Client: The target is the bacterial glutathione transferase FosA: MTRVRGLNHVTLAVADVDRAVAFYRDLLGFRLRALWPEGAYLEAGPLWLCLSHDPAAAGQTRADYTHIAFDVAAEAFDELASQVAQAAPIWRENRSEGKSLYVLDPDGHKIELHDGSLESRLAAYRRDPCKGVTVFD

The starting design is a 67-residue minibinder: RRRRLRRELYRRYIRYFEGDEGIEELEEFLEEIEEELGNSEDEEDREVYRIYRVFIRRLIARRRRRQ

A model of the two together, with the target as the first chain:
Amino acid sequence: MTRVRGLNHVTLAVADVDRAVAFYRDLLGFRLRALWPEGAYLEAGPLWLCLSHDPAAAGQTRADYTHIAFDVAAEAFDELASQVAQAAPIWRENRSEGKSLYVLDPDGHKIELHDGSLESRLAAYRRDPCKGVTVFD
Amino acid sequence: RRRRLRRELYRRYIRYFEGDEGIEELEEFLEEIEEELGNSEDEEDREVYRIYRVFIRRLIARRRRRQ
Repeated sequence: MTRVRGLNHVTLAVADVDRAVAFYRDLLGFRLRALWPEGAYLEAGPLWLCLSHDPAAAGQTRADYTHIAFDVAAEAFDELASQVAQAAPIWRENRSEGKSLYVLDPDGHKIELHDGSLESRLAAYRRDPCKGVTVFD
Repeated sequence: RRRRLRRELYRRYIRYFEGDEGIEELEEFLEEIEEELGNSEDEEDREVYRIYRVFIRRLIARRRRRQ
């Protein structure tokens, strides 16, 4: 079948590779798989995260809502979110179904930790059809 | 096993990374890491210390070039 099969990886431009690795590996719990002067590869379950050194990344934060959400097991969410919220700036209050924490990484990338799924979100909309969301199967 | 060591070292490293501490404070931190590596029997702890040894050595090298 000719189609996209999923997310292969995400690449983030970072001003300092070691700082970013410390954040993703030791605060968020990613596994470091490769490290070199200009980059790193990390993983979290099926996710492949690439960090790529780019001096132009310093001090840049998007103004809009564009962000990446990482999956966190429901039973681990509260403890992880508590630790992350103490160490990273929050950029948004959660207003959606499921538990979420919205923080900036060290380079100003907008990220989210989320314990829910697309299916749990769609189930919530099915229970409350007054919200005007059309759900497809 | 829960790994509070990862988060503790992360917080210490970021404080030095973003702070104005001199090379002497960074070298003291590096010596502490070397001592823990020599004394630790936990392989997961040793892995964390090895990584921060790399990070601190690079941070020292950068500050020497800027100083």

Where do they meet?

Consultant: All structures and binding effects here are computed, not measured. The binder's first and third helices lie against a target helix running from Asp18 to Leu27. Binder Tyr10 and Phe55 cover its nonpolar face around Ala22, and Tyr52 hydrogen-bonds to target Asp26. Binder Glu47 pairs with target Arg25, Arg58 with Asp18, and Arg62 with Asp16 and Asp18. We compare each variant with the parent, the best design so far.

Client: Is R7Q/Y10R/E47D enhancing, neutral or detrimental for predicted affinity?

Consultant: Strongly detrimental, by prediction, with no reliable bound arrangement. In the parent, Arg7 rests on target Gln83, Tyr10 covers Ala22, Phe23 and Leu27, and Glu47 reaches Arg25. Putting a charge on that nonpolar patch is a plausible cause, but the edits cannot be separated.

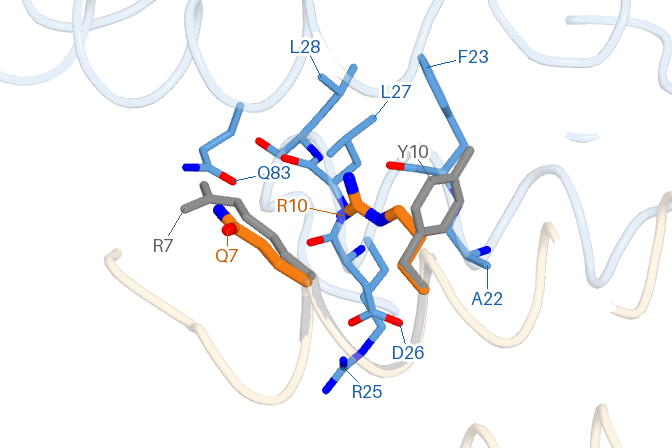
Y10R and R7Q, overlaid on the parent's pose near target Ala22, Phe23, Leu27 and Gln83, with old side chains gray, new ones orange and target residues blue. The close-ups each come from a single predicted structure, whose polar contacts are dashed; the discussion ignores those that don't recur across predictions.

Client: Is the binder predicted to attach better after R6M/F17W/E47D?

Consultant: No, it is predicted to attach less well, and its placement is uncertain. The parent's Arg6 lies on target Asp26, and Phe17 on Asp16 and Arg19. The shorter Asp47 might struggle to reach Arg25, though either other edit could be responsible.

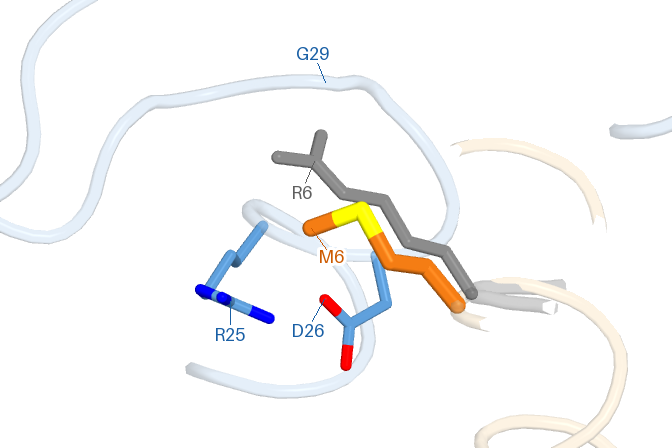
R6M beside target Arg25 and Asp26.

Client: True or false: R11Y/Y52M/R62Y changes computed binding very little.

Consultant: False; predicted binding deteriorates sharply, leaving no trustworthy pose. The edits replace three polar partners at once: Arg11 for target Gln83, Tyr52 for Asp26, and Arg62 for Asp16 and Asp18. Methionine lacks the hydroxyl and tyrosine the charge, so the losses may add up.

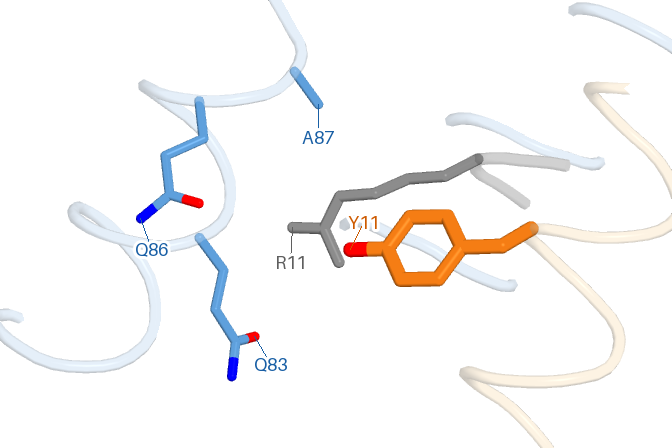
R11Y near target Gln83, Gln86 and Ala87.

Client: Is weaker binding predicted for E18R?

Consultant: No, comparable binding is predicted. Binder Glu18 has no lasting contact, and arginine only grazes target Ala87. Elsewhere, Tyr10 gains packing on Ala87 and Ile14 on Arg19 and Pro106, while the bridge from Glu47 to Arg25 goes. The parent stays.

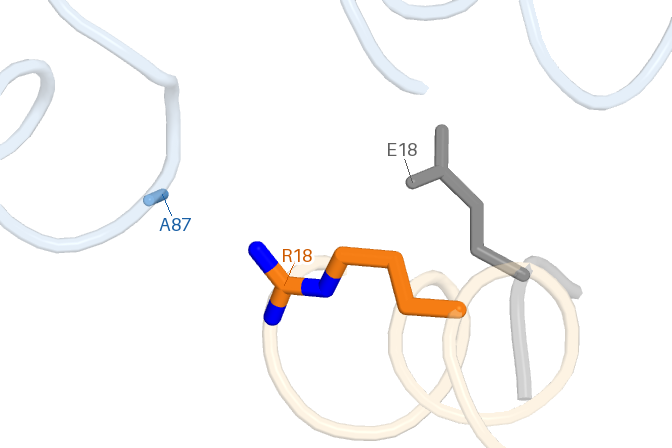
E18R near target Ala87, with the old binder overlaid on the new pose.

Client: How would you classify R7L?

Consultant: Enhancing, in the prediction. Arg7 packs only on target Gln83, whereas leucine also reaches Leu27, probably extending the nonpolar contact beside Tyr10. Binder Arg3 gains hydrogen bonds to Gln83 and the Leu27 backbone, while Arg11 loses its bond to the Gln83 backbone. This becomes the parent.

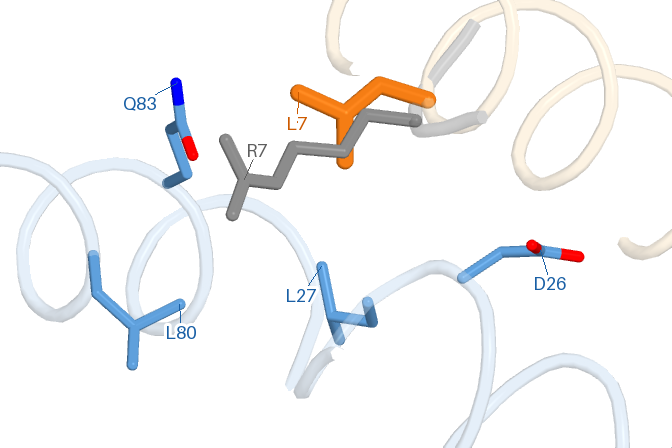
R7L beside target Leu27, Leu80 and Gln83.

Client: Is modelled attachment better with R3K/R11E/Y13H?

Consultant: No, it is predicted to be far poorer, without a dependable pose. Lysine may not reproduce Arg3's two hydrogen bonds, and histidine offers less surface than Tyr13 does to target Asp18 and Ala22. The parent's Arg11 only brushes Gln83 and Gln86, but its charge is reversed. No one edit can be blamed.

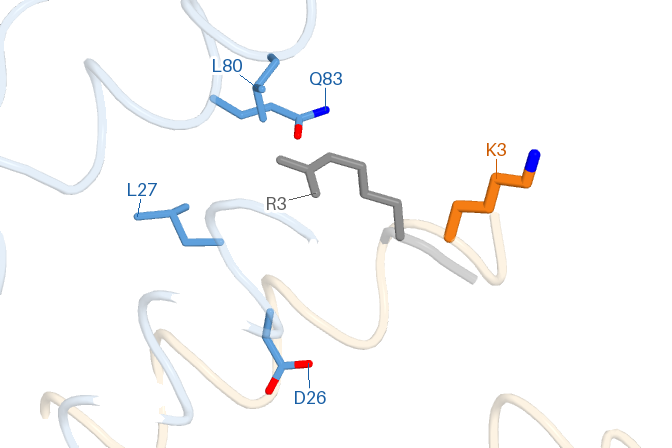
R3K near target Leu27 and Gln83.

Client: True or false: V54I makes little difference.

Consultant: False; predicted binding improves, and this is the new parent. Neither side chain touches the target consistently in this comparison, so contacts don't explain the gain. Isoleucine favors a helix more than valine does and might steady the third helix.

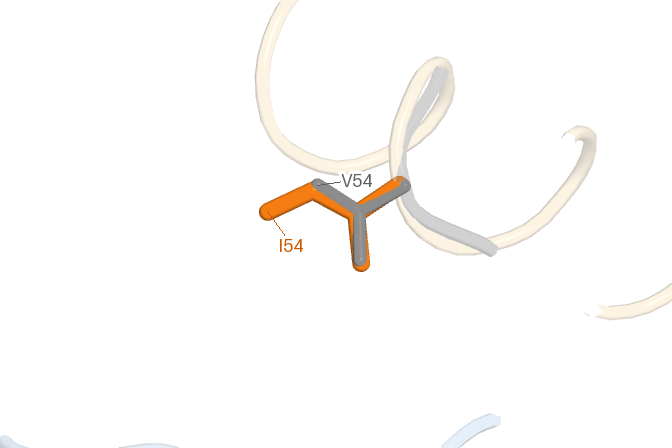
V54I, with no target residue close enough to be drawn.

Client: Is R6P expected to bind less well?

Consultant: No, similar binding is expected, so the parent is kept. Proline still touches target Asp26 but gives up the salt bridge Arg6 now makes there. It also removes a positive charge close to target Arg25, and the two effects may cancel.

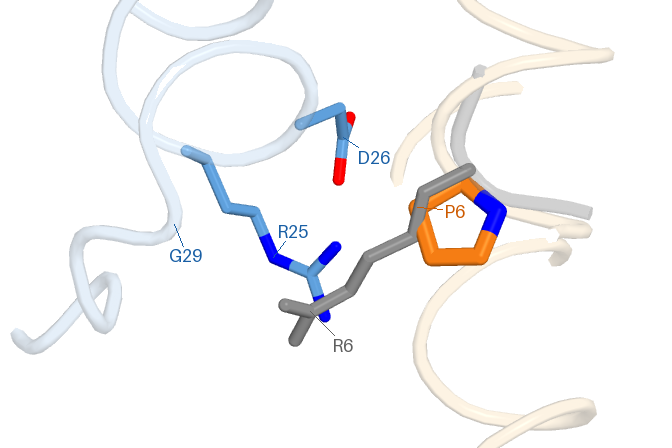
R6P beside target Arg25 and Asp26.

Client: Does F55W count as enhancing, neutral or detrimental?

Consultant: Detrimental, as modelled. Tryptophan keeps Phe55's packing on target Asp18, Val21 and Ala22, and adds a hydrogen bond to Asp18. However, Arg6 and Glu47 lose their salt bridges, and Ile51 loses contact with target Leu32. The bigger ring may shift the binder, costing more than the new bond returns.

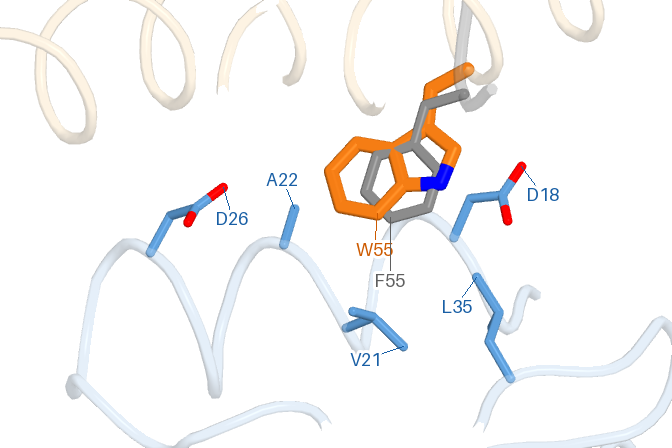
F55W against target Asp18, Val21 and Ala22.

Client: Is V48D predicted to make the binder attach better?

Consultant: No, predicted attachment is about as before. Val48 hardly reaches target Arg25, while aspartate forms a salt bridge with it. Losing the bridge from Arg6 to Asp26 and Tyr52's packing on Ala22 may offset that. The edit is not kept.

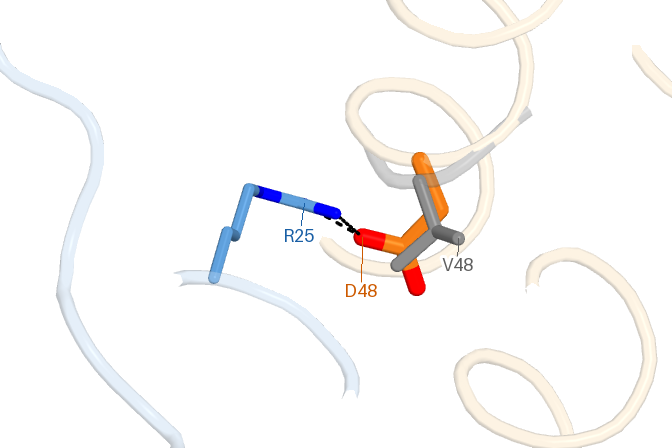
V48D next to target Arg25.

Client: True or false: predicted binding hardly changes with R6A/Y10F/V48T.

Consultant: False; computed binding improves, and all three carry forward. Ala6 touches target Asp26 without the salt bridge or the like charge near Arg25. Phe10 covers Ala22, Phe23 and Leu27 as tyrosine does, suggesting the hydroxyl is dispensable. Threonine, shaped like valine but polar, hydrogen-bonds to Arg25. This variant alone cannot divide the credit.

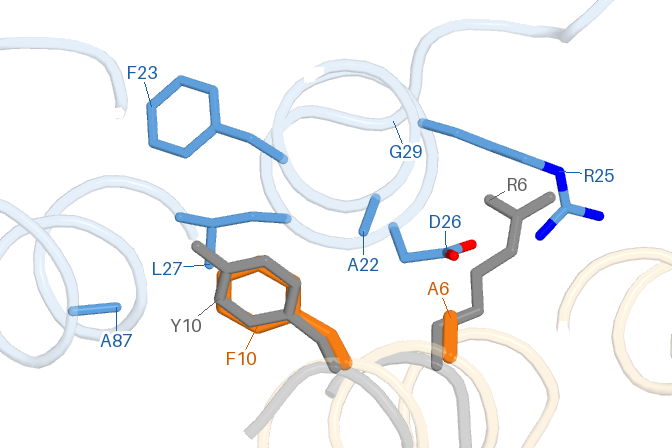
Y10F and R6A near target Ala22, Phe23, Asp26 and Leu27.

Client: Would F17Y be expected to bind less well than the parent?

Consultant: No, the predictions are comparable, and Phe17 stays. Both rings lie on target Asp16 and Arg19, and tyrosine adds a hydrogen bond to Asp16. That bond may merely replace ones to water.

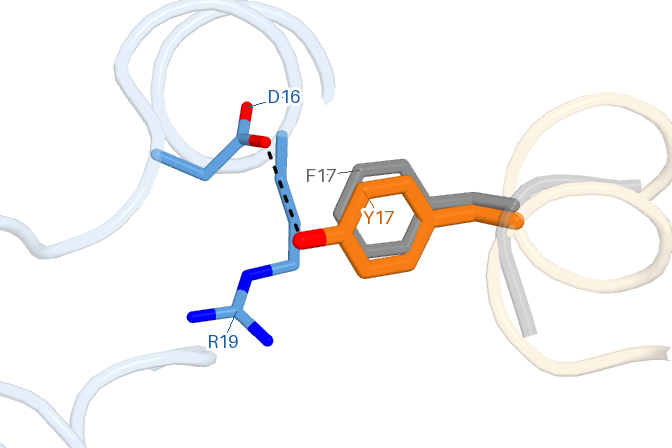
F17Y beside target Asp16 and Arg19.

Client: How do you classify L7K/F10A/R58E?

Consultant: Severely detrimental in the prediction, with no credible pose. Lysine puts a charge where Leu7 meets target Leu27, alanine removes the ring covering Ala22 and Phe23, and glutamate replaces the partner of Asp18 with a like charge. Any of these could hurt.

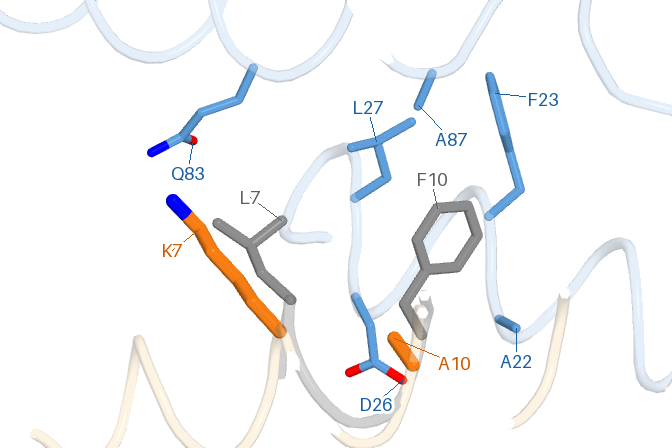
F10A and L7K, overlaid on the parent's pose near target Phe23, Leu27 and Gln83.

Client: After R3Y/F10L/T48E, is computed attachment better?

Consultant: No, it is predicted to be much worse, and the binder cannot be placed reliably. The edits replace Arg3's links to target Leu27 and Gln83, Phe10's flat ring, and Thr48's bond to Arg25. Aspartate is tolerated at 48 in an earlier parent, so negative charge there seems an unlikely explanation by itself.

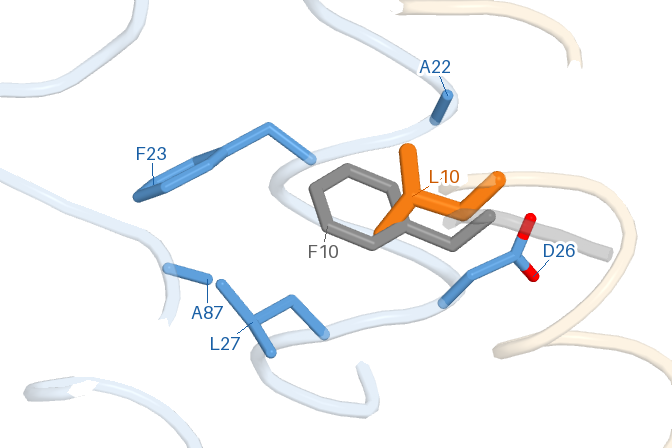
F10L near target Ala22, Phe23 and Leu27.

Client: True or false: T48I leaves predicted binding much the same.

Consultant: False; modelled binding deteriorates. Threonine's hydrogen bond to target Arg25 gives way to a glancing touch from isoleucine. That suggests the hydroxyl is useful, although the aspartate variant shows that a polar link here does not guarantee a gain.

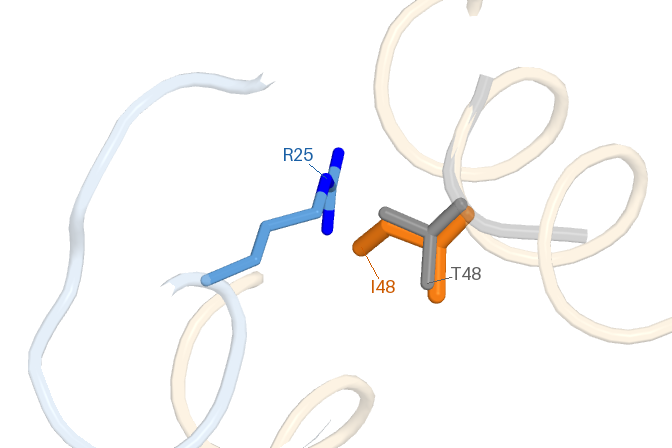
T48I next to target Arg25.

Client: Is weaker binding expected for F55L?

Consultant: Yes, weaker binding is predicted. Leucine keeps contact with target Asp18 but loses Val21 and Ala22, and binder Tyr52 also comes off Ala22. With tryptophan worse too, phenylalanine appears to be the best fit of the three.

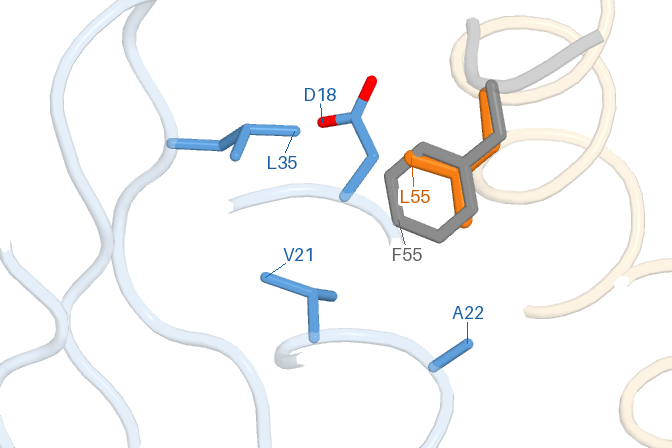
F55L near target Asp18, Val21 and Ala22.

Client: Is I54F enhancing, neutral or detrimental?

Consultant: Neutral, by prediction. In the current parent Ile54 packs on target Leu35, and phenylalanine does the same. The larger side chain finds no new partner, which may be why it adds nothing. Isoleucine stays.

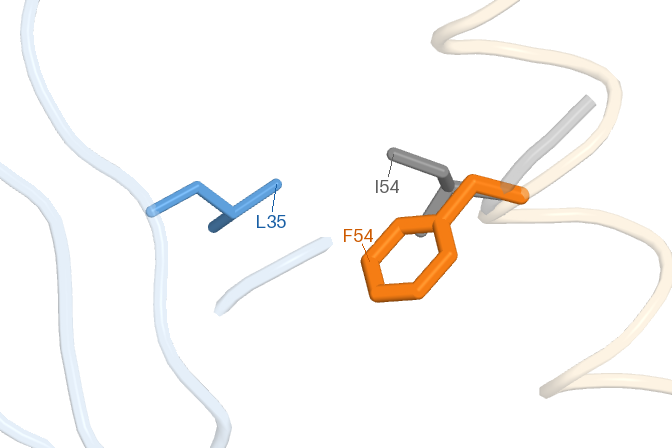
I54F beside target Leu35.

Client: Is the binder expected to attach better with Y16A/F17L/I51V?

Consultant: Yes, it is predicted to attach better, and this becomes the parent. Binder position 16 has no stable contact either way. Leu17 keeps target Arg19 but leaves Asp16, and Val51 keeps Arg25 but leaves Leu32. These contacts don't account for the improvement. Smaller side chains might let the helices settle more comfortably, but no edit is isolated.

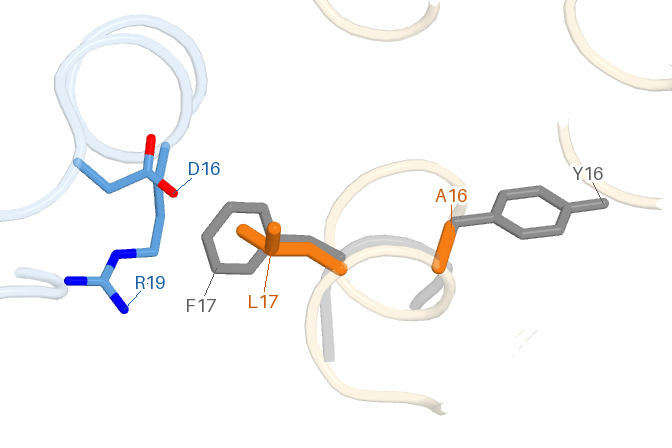
F17L and Y16A near target Asp16 and Arg19.

Client: True or false: F10N/V51W/F55W has little effect on modelled binding.

Consultant: False; predicted binding falls steeply, and no convincing pose emerges. Asparagine puts a small polar group where Phe10 covers target Ala22, Phe23 and Leu27. The tryptophans add bulk where Val51 meets Arg25 and Phe55 meets Val21. F55W is unfavorable alone in an earlier parent, so it probably contributes.

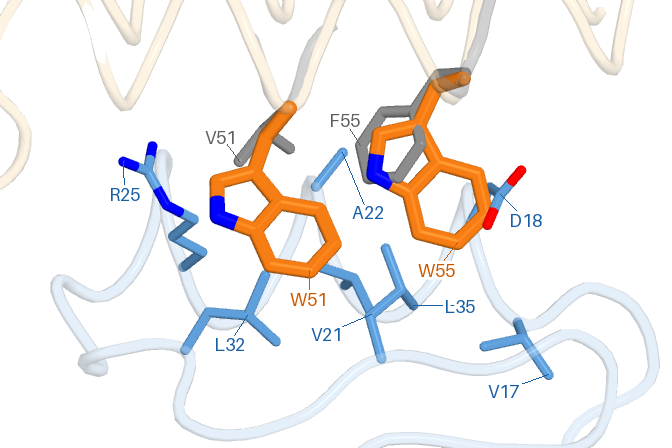
F55W and V51W, overlaid on the parent's pose near target Asp18, Val21, Arg25 and Leu32.

Client: Which design comes out best overall?

Consultant: The one carrying R6A/R7L/Y10F/Y16A/F17L/V48T/I51V/V54I. It is predicted to bind far better than the start, with a confidently modelled interface. Its sequence is: RRRRLALELFRRYIRALEGDEGIEELEEFLEEIEEELGNSEDEEDRETYRVYRIFIRRLIARRRRRQ

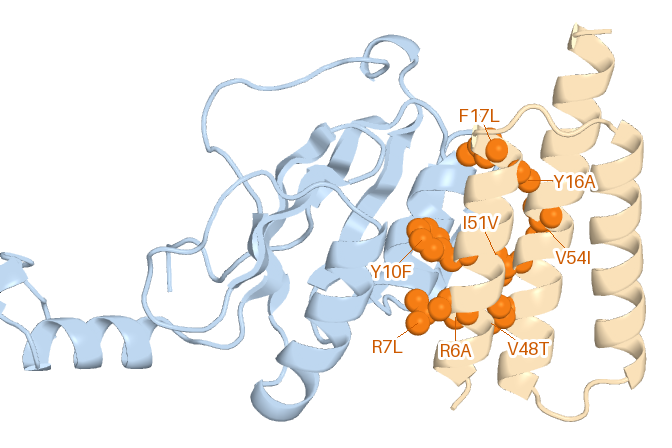
The final complex, with the target pale blue, the binder pale orange and side chains that differ from the start as orange spheres.

Client: So what does this target want from a binder?

Consultant: The predictions favor nonpolar cover over the target's Val21, Ala22, Phe23 and Leu27. On the binder, that means phenylalanine at 55, an aromatic ring at 10 and leucine at 7, with Tyr13 and Tyr52 also on Ala22. The case for the ring at 10 is less direct, since every nonaromatic replacement comes with other edits.

Around that patch, the favored design matches the target's polar groups. Binder Arg3 bonds to Gln83 and the Leu27 backbone, Glu47 and Thr48 meet Arg25, Tyr52 bonds to Asp26, and Arg58 and Arg62 pair with Asp18 and Asp16. Of these, only position 48 is changed on its own. Modest nonpolar side chains suffice at binder positions 6, 17, 51 and 54.

The predictions argue against tryptophan or leucine at 55, isoleucine in place of Thr48, and combinations that strip the ring from 10 or replace several polar partners together. They also give no reward for an extra hydrogen bond or salt bridge that comes at the expense of existing contacts.